Client: What surface does my 72-residue minibinder cover on its target, a DUF1722 domain-containing protein from Lactobacillales?

The target: MEKWQVSWAQNKYWVMSRSQQYYNEIRVLAKENHWDEECQQRYEQILQEIDDMMPTRKTLTTAYQHVWGYFKKQATLEEKQNYQILLKKLEEKNDELGRYLVELTDKYEVKYLAESALIKRLREASK

The starting binder: MRTEWERVLDEFRALFREEAQHGASFAEVLAVEPDDADEDAGDESPAGRRRRLLRRFQARLRALFNRFFAAQ

A model of the two together, with the target as the first chain:
Amino acid sequence: MEKWQVSWAQNKYWVMSRSQQYYNEIRVLAKENHWDEECQQRYEQILQEIDDMMPTRKTLTTAYQHVWGYFKKQATLEEKQNYQILLKKLEEKNDELGRYLVELTDKYEVKYLAESALIKRLREASK
Amino acid sequence: MRTEWERVLDEFRALFREEAQHGASFAEVLAVEPDDADEDAGDESPAGRRRRLLRRFQARLRALFNRFFAAQ
Repeated sequence: MEKWQVSWAQNKYWVMSRSQQYYNEIRVLAKENHWDEECQQRYEQILQEIDDMMPTRKTLTTAYQHVWGYFKKQATLEEKQNYQILLKKLEEKNDELGRYLVELTDKYEVKYLAESALIKRLREASK
Repeated sequence: MRTEWERVLDEFRALFREEAQHGASFAEVLAVEPDDADEDAGDESPAGRRRRLLRRFQARLRALFNRFFAAQ
């Protein structure tokens, strides 16, 4: 397991929540099965720029729908209904859905999501 | 005696070898959309079969990442 593979697995939803363009650029960097220093430097630069970007309702929706996919088969009817309600209410300044996805991550013990940058940042924002 | 950490790393290597045998890269597997059973169940085109293969690899990759993070 390469360090860049772990990093990208942890950061992909965070990048997606801010910029589809940068998300696609990293996918191109990662498409080859060789990751050199140039790739690493560009990747780190993108992450630095992402940290200063504001989300939009569209980028949040895209990222959150991908996260929801981890719960879709196991979620109760009530949880599915609540997800849909919160998705409709989602705005840049009203992110109840993000907090709910953190709760589901903990409930269903999805370590992969719990260790992701997106979930970590959402958890810190709730403190 | 091998640790859980070492067993997980061996399983990553085995998964990556199997992915390579099917022409599937790590990035391609990681990028596939999570399963939507209603959407993909009946698609027997080459693209539909490819997506189902990649989703099976992604499920194994996720399980390994869960164990990887638990072992650290």

Consultant: A mostly helical surface, including target M1 to K12, R27 and A30, H66 to K73, and K111 to E115. All structures here are computed, so read every binding effect as a prediction rather than a measurement. Each mutant is compared with the reference, the best design so far.

Client: If I introduce S25V, does binding go down?

Consultant: Yes, predicted binding drops sharply. Binder S25, in a loop, only grazes target N33, yet the mutant has no reliable pose. So slight a contact doesn't explain the loss.

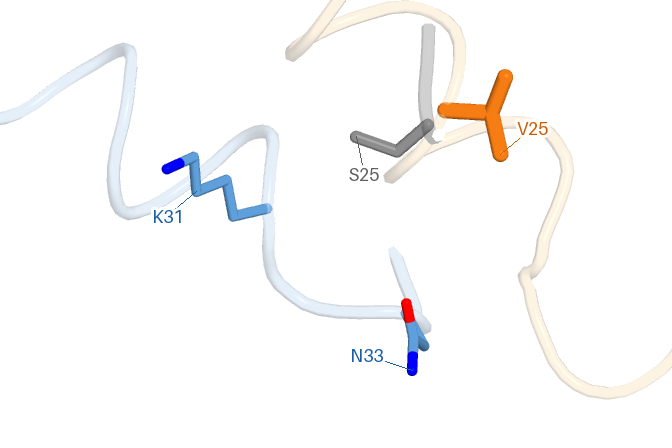
S25V near target K31 and N33, with the old side chain gray, the new one orange and target residues blue. Dashes in these pictures mark polar contacts in a single prediction; the text follows the consensus of the predictions, so the two can differ.

Client: Does L30Y with E33N show enhanced affinity over the reference?

Consultant: No, predicted affinity is greatly diminished. In the reference, L30 on helix 2 nestles against target W8, A9 and K12, and loop residue E33 hydrogen-bonds to target H66. The mutant finds no convincing placement. Tyrosine may be too bulky, but either edit could be responsible.

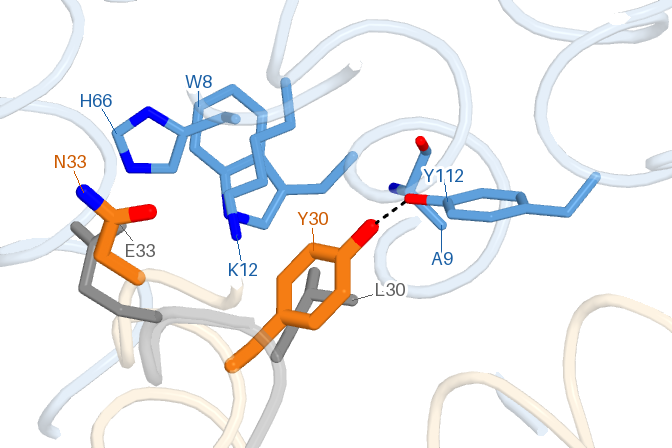
L30Y and E33N with target W8, A9, K12, H66 and Y112.

Client: What verdict would you give F26N with N66D?

Consultant: Very unfavourable; modelled binding plunges. Binder F26, on helix 2, lies against target W4 and Q5, while N66, on helix 3, hydrogen-bonds to the backbone of target K111 and Y112. With both replaced, docking becomes uncertain.

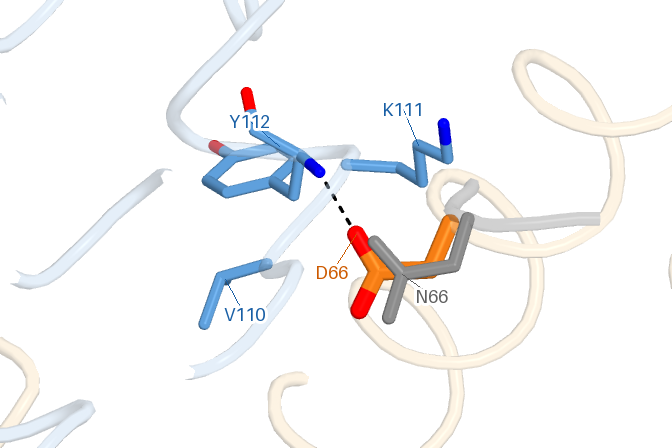
N66D beside target V110, K111 and Y112.

Client: So if I introduce N66D alone, does binding go down?

Consultant: No, it is predicted to go up, and this becomes the reference. Aspartate keeps both backbone hydrogen bonds, although packing against target K111 goes, as does binder D35's salt bridge to target K73. A negative charge may suit the backbone amides where that target helix begins. This also implicates F26N in the previous loss.

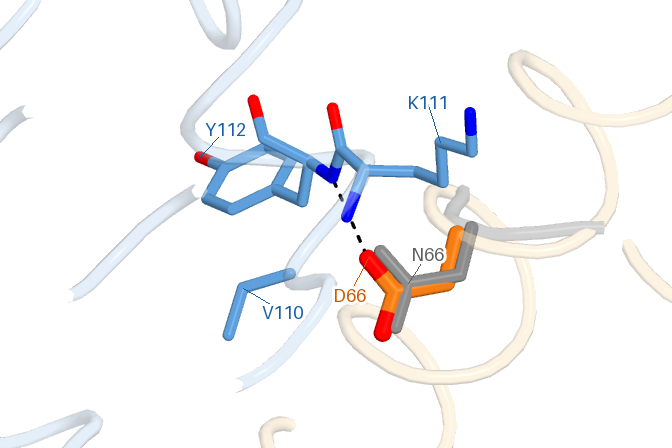
N66D with target V110, K111 and Y112.

Client: Does L30Y with D66V enhance affinity?

Consultant: No, computed affinity is much diminished, with no dependable pose. Valine's side chain cannot reproduce D66's hydrogen bonds to target K111 and Y112, and tyrosine may crowd target W8 and A9. Neither effect is isolated.

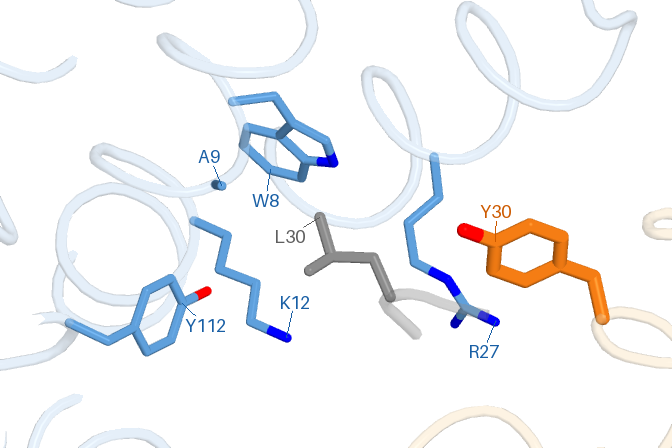
L30Y laid onto the earlier design's pose, with target W8, A9, K12, R27 and Y112.

Client: How would you judge D66W with F69L?

Consultant: Unfavourable; expected binding falls steeply. Binder F69, on helix 3, contacts target V6, Q10, Y112 and E115, and the mutant has no clear placement. Leucine may underfill that site, while tryptophan puts bulk where aspartate meets the target backbone.

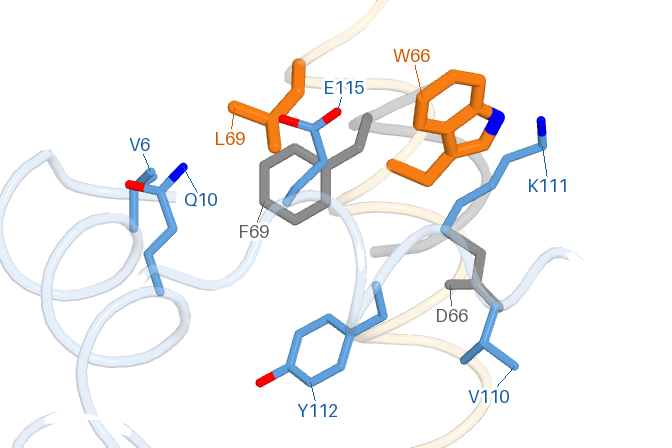
F69L and D66W with target V6, Q10, V110, K111, Y112 and E115.

Client: If I introduce D35G and R62A, does binding drop?

Consultant: No, predicted binding rises greatly, and both edits carry forward. Loop residue D35 has no stable contact, and glycine just brushes target G69 and K72. On helix 3, R62 packs and hydrogen-bonds with target Y70, whereas alanine meets target Y112. Binder Q58 now bonds to that Y70, and P34 gains packing against target H66. Smaller side chains may let their neighbours settle in, but neither edit earns sole credit.

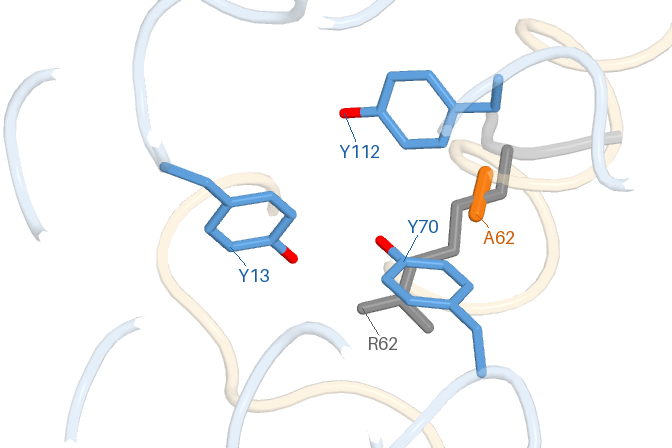
R62A among target Y13, Y70 and Y112.

Client: Does A31L with P34S improve on that reference's affinity?

Consultant: No, modelled affinity is diminished. On helix 2, A31 touches only target R27, while leucine also reaches W8, K12 and Y23. In the loop, P34 rests against target H66, G69 and Y70, while serine offers just a backbone hydrogen bond to H66. Binder E33 loses target H66, and Q58 its bond to Y70. Those losses may outweigh leucine's added contacts.

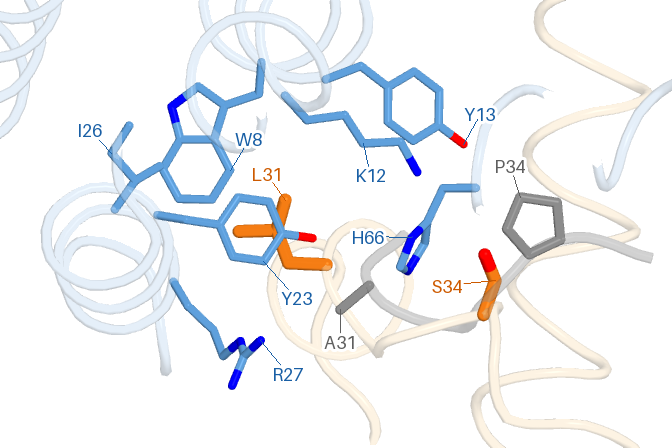
A31L and P34S with target W8, K12, Y23, R27 and H66.

Client: What is your verdict on E33R?

Consultant: Favourable; predicted binding goes up, making this the reference. Both side chains lie against target H66, so the contacts don't explain the gain. Reversing the charge may help.

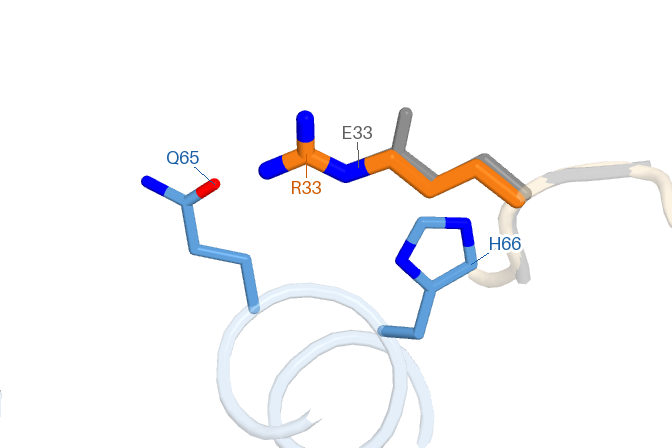
E33R beside target Q65 and H66.

Client: Does binding go down with F26H?

Consultant: Yes, computed binding drops heavily. Phenylalanine covers target W4 and Q5, and histidine leaves no trustworthy pose. A ring alone seems insufficient; the site probably prefers a larger, nonpolar one.

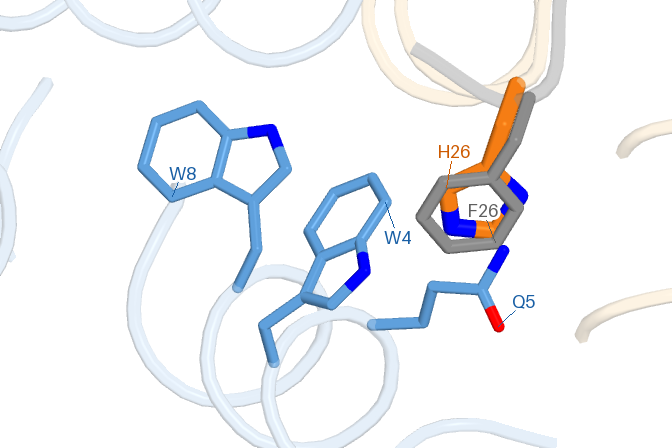
F26H with target W4, Q5 and W8.

Client: Is affinity enhanced by F12Y with R33Y?

Consultant: No, it is predicted to diminish. On helix 1, Y12 keeps phenylalanine's contact with target M1 and adds a hydrogen bond to Q5. Binder Y33 keeps target H66 and adds packing and a backbone bond with Q65. Elsewhere, binder F65 and F68 gain contacts, but F16 loses target M1 and A62 loses target Y70. The new hydrogen bonds may not repay the cost of taking polar groups out of water.

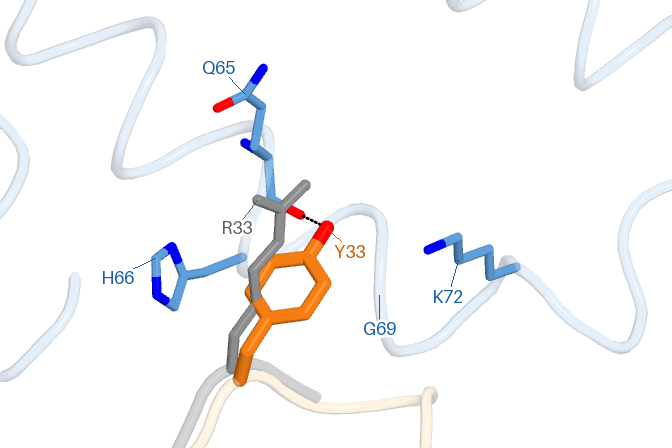
R33Y with target Q65, H66, G69 and K72.

Client: How do you rate W5L with R33K?

Consultant: Favourable; expected binding rises, and both edits join the reference. Binder position 5, on helix 1, has no lasting target contact either way. Lysine keeps arginine's contact with target H66 and adds Q65. That may help, though an indirect effect of W5L is also possible.

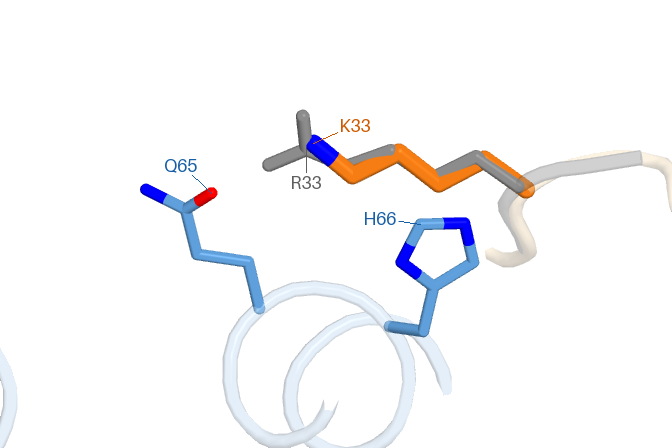
R33K beside target Q65 and H66.

Client: So if I introduce L30K, does binding go down?

Consultant: Yes, modelled binding falls drastically. Leucine fits against target W8, A9 and K12, with a backbone hydrogen bond to K12, whereas lysine yields no reliable docking. Burying a charge in this largely nonpolar patch is probably costly.

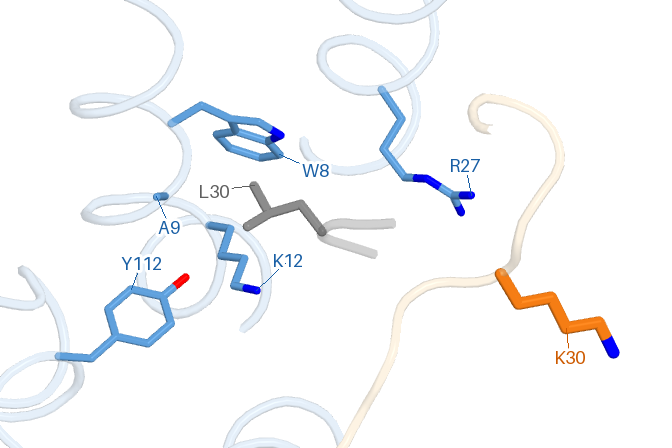
L30K laid onto the earlier design's pose, with target W8, A9, K12, R27 and Y112.

Client: Does the F65S mutant show enhanced affinity?

Consultant: No, predicted affinity is far lower. Binder F65, on helix 3, spans target M1, A9 and Y112. Serine is probably too small and polar to bridge them, and the placement becomes doubtful.

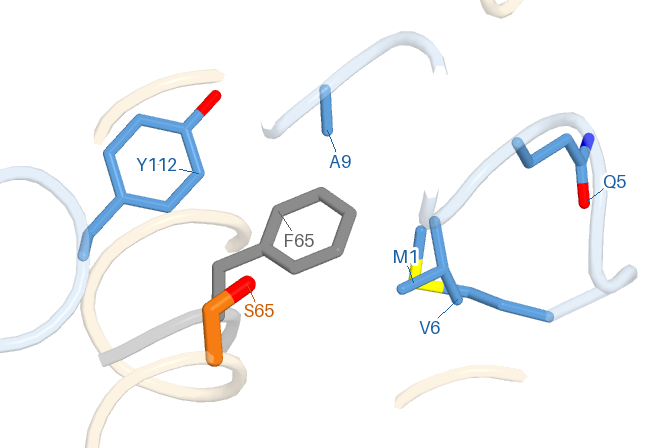
F65S with target M1, Q5, V6, A9 and Y112.

Client: What verdict does L30D with F69S get?

Consultant: Strongly unfavourable; computed binding goes down, and no credible pose emerges. Aspartate would bring charge to target W8 and A9, while serine removes the ring lying against target V6 and Y112. Either could do the damage.

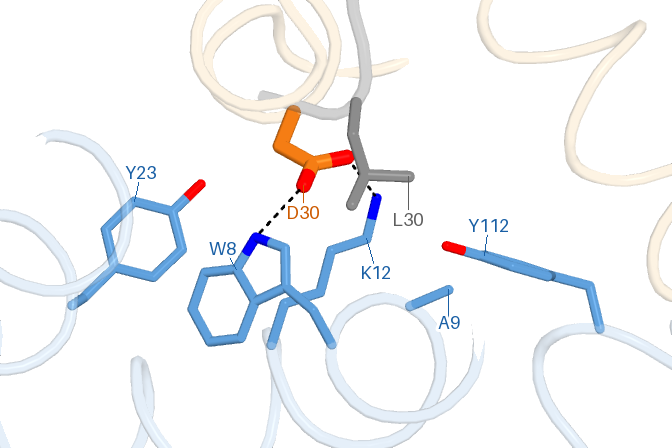
L30D with target W8, A9, K12, Y23 and Y112.

Client: If I combine F65I and F69I, does binding drop?

Consultant: Yes, by a large predicted margin. Both phenylalanines lean on target Y112 and its surroundings, and the isoleucines give no settled pose. Hydrophobicity alone seems inadequate, so at least one position probably needs the ring's reach or flatness.

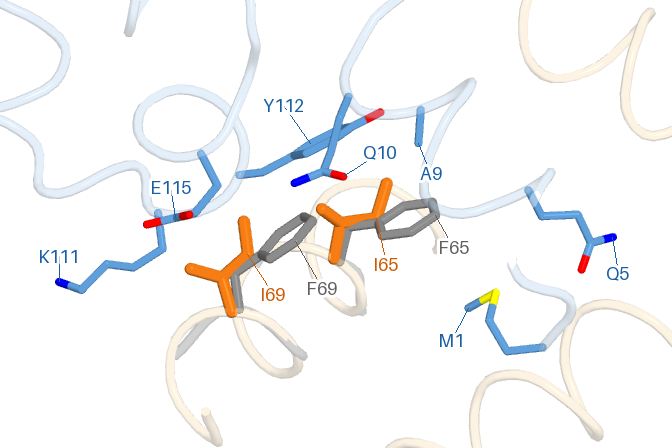
F69I and F65I laid onto the earlier design's pose, with target M1, A9, Q10, K111, Y112 and E115.

Client: Does P34V with F65V raise affinity over the reference?

Consultant: No, expected affinity is greatly reduced, and the docking is uncertain. Valine at 65 may fail to span target M1, A9 and Y112, and losing proline may loosen the loop over target H66, G69 and Y70. Their shares can't be separated.

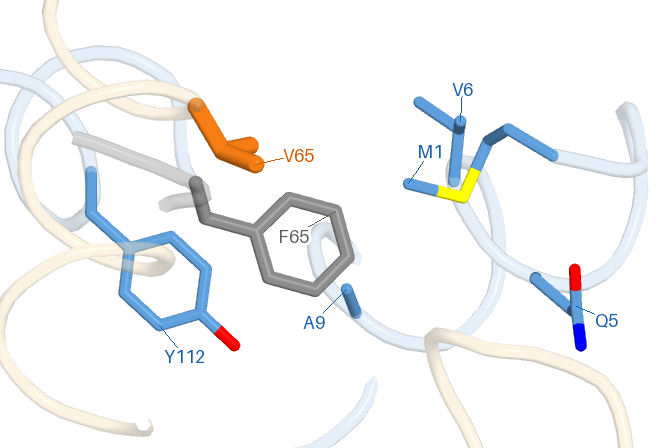
F65V laid onto the earlier design's pose, with target M1, Q5, V6, A9 and Y112.

Client: What is your verdict on F26Q with A27Q?

Consultant: Unfavourable; predicted binding falls a long way. The binder shifts, and Q26 only skims target Q20, Y23, N24 and R27 instead of covering W4 and Q5. Binder A27 touches target A30, but Q27 has no steady partner, and binder L30 loses target W8 and A9. The pair seems to unseat helix 2.

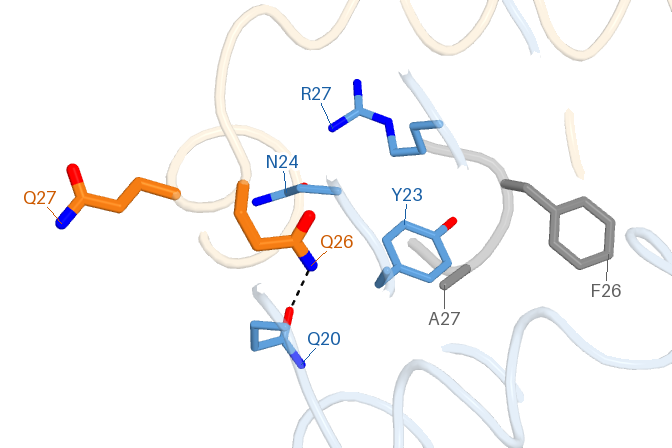
F26Q and A27Q, with the old binder laid onto the new pose, near target Q20, Y23, N24 and R27.

Client: Which design is best overall?

Consultant: The one carrying W5L, E33K, D35G, R62A and N66D. It is predicted to bind far better than the start, with a confidently modelled interface.

Its sequence: MRTELERVLDEFRALFREEAQHGASFAEVLAVKPGDADEDAGDESPAGRRRRLLRRFQARLAALFDRFFAAQ

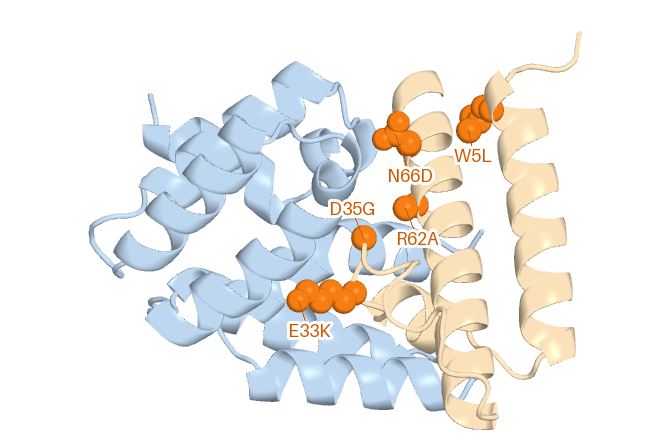
The final complex, with the target pale blue, the binder pale orange and side chains that differ from the start as orange spheres.

Client: What does this target want from a binder?

Consultant: The predictions favour a nonpolar core: binder F26 on target W4 and Q5, L30 on target W8 and A9, and F65 and F69 around target Y112, although F69 is never edited alone. Around that core, they favour aspartate at 66 against the backbone of target K111 and Y112, and lysine or arginine at 33 beside target H66. Paired edits also suggest keeping proline at 34 and using small residues at 35 and 62, with binder Q58 bonding to target Y70.

They argue against making the core side chains smaller, polar or charged, and against assuming that extra contacts at the rim make a better design.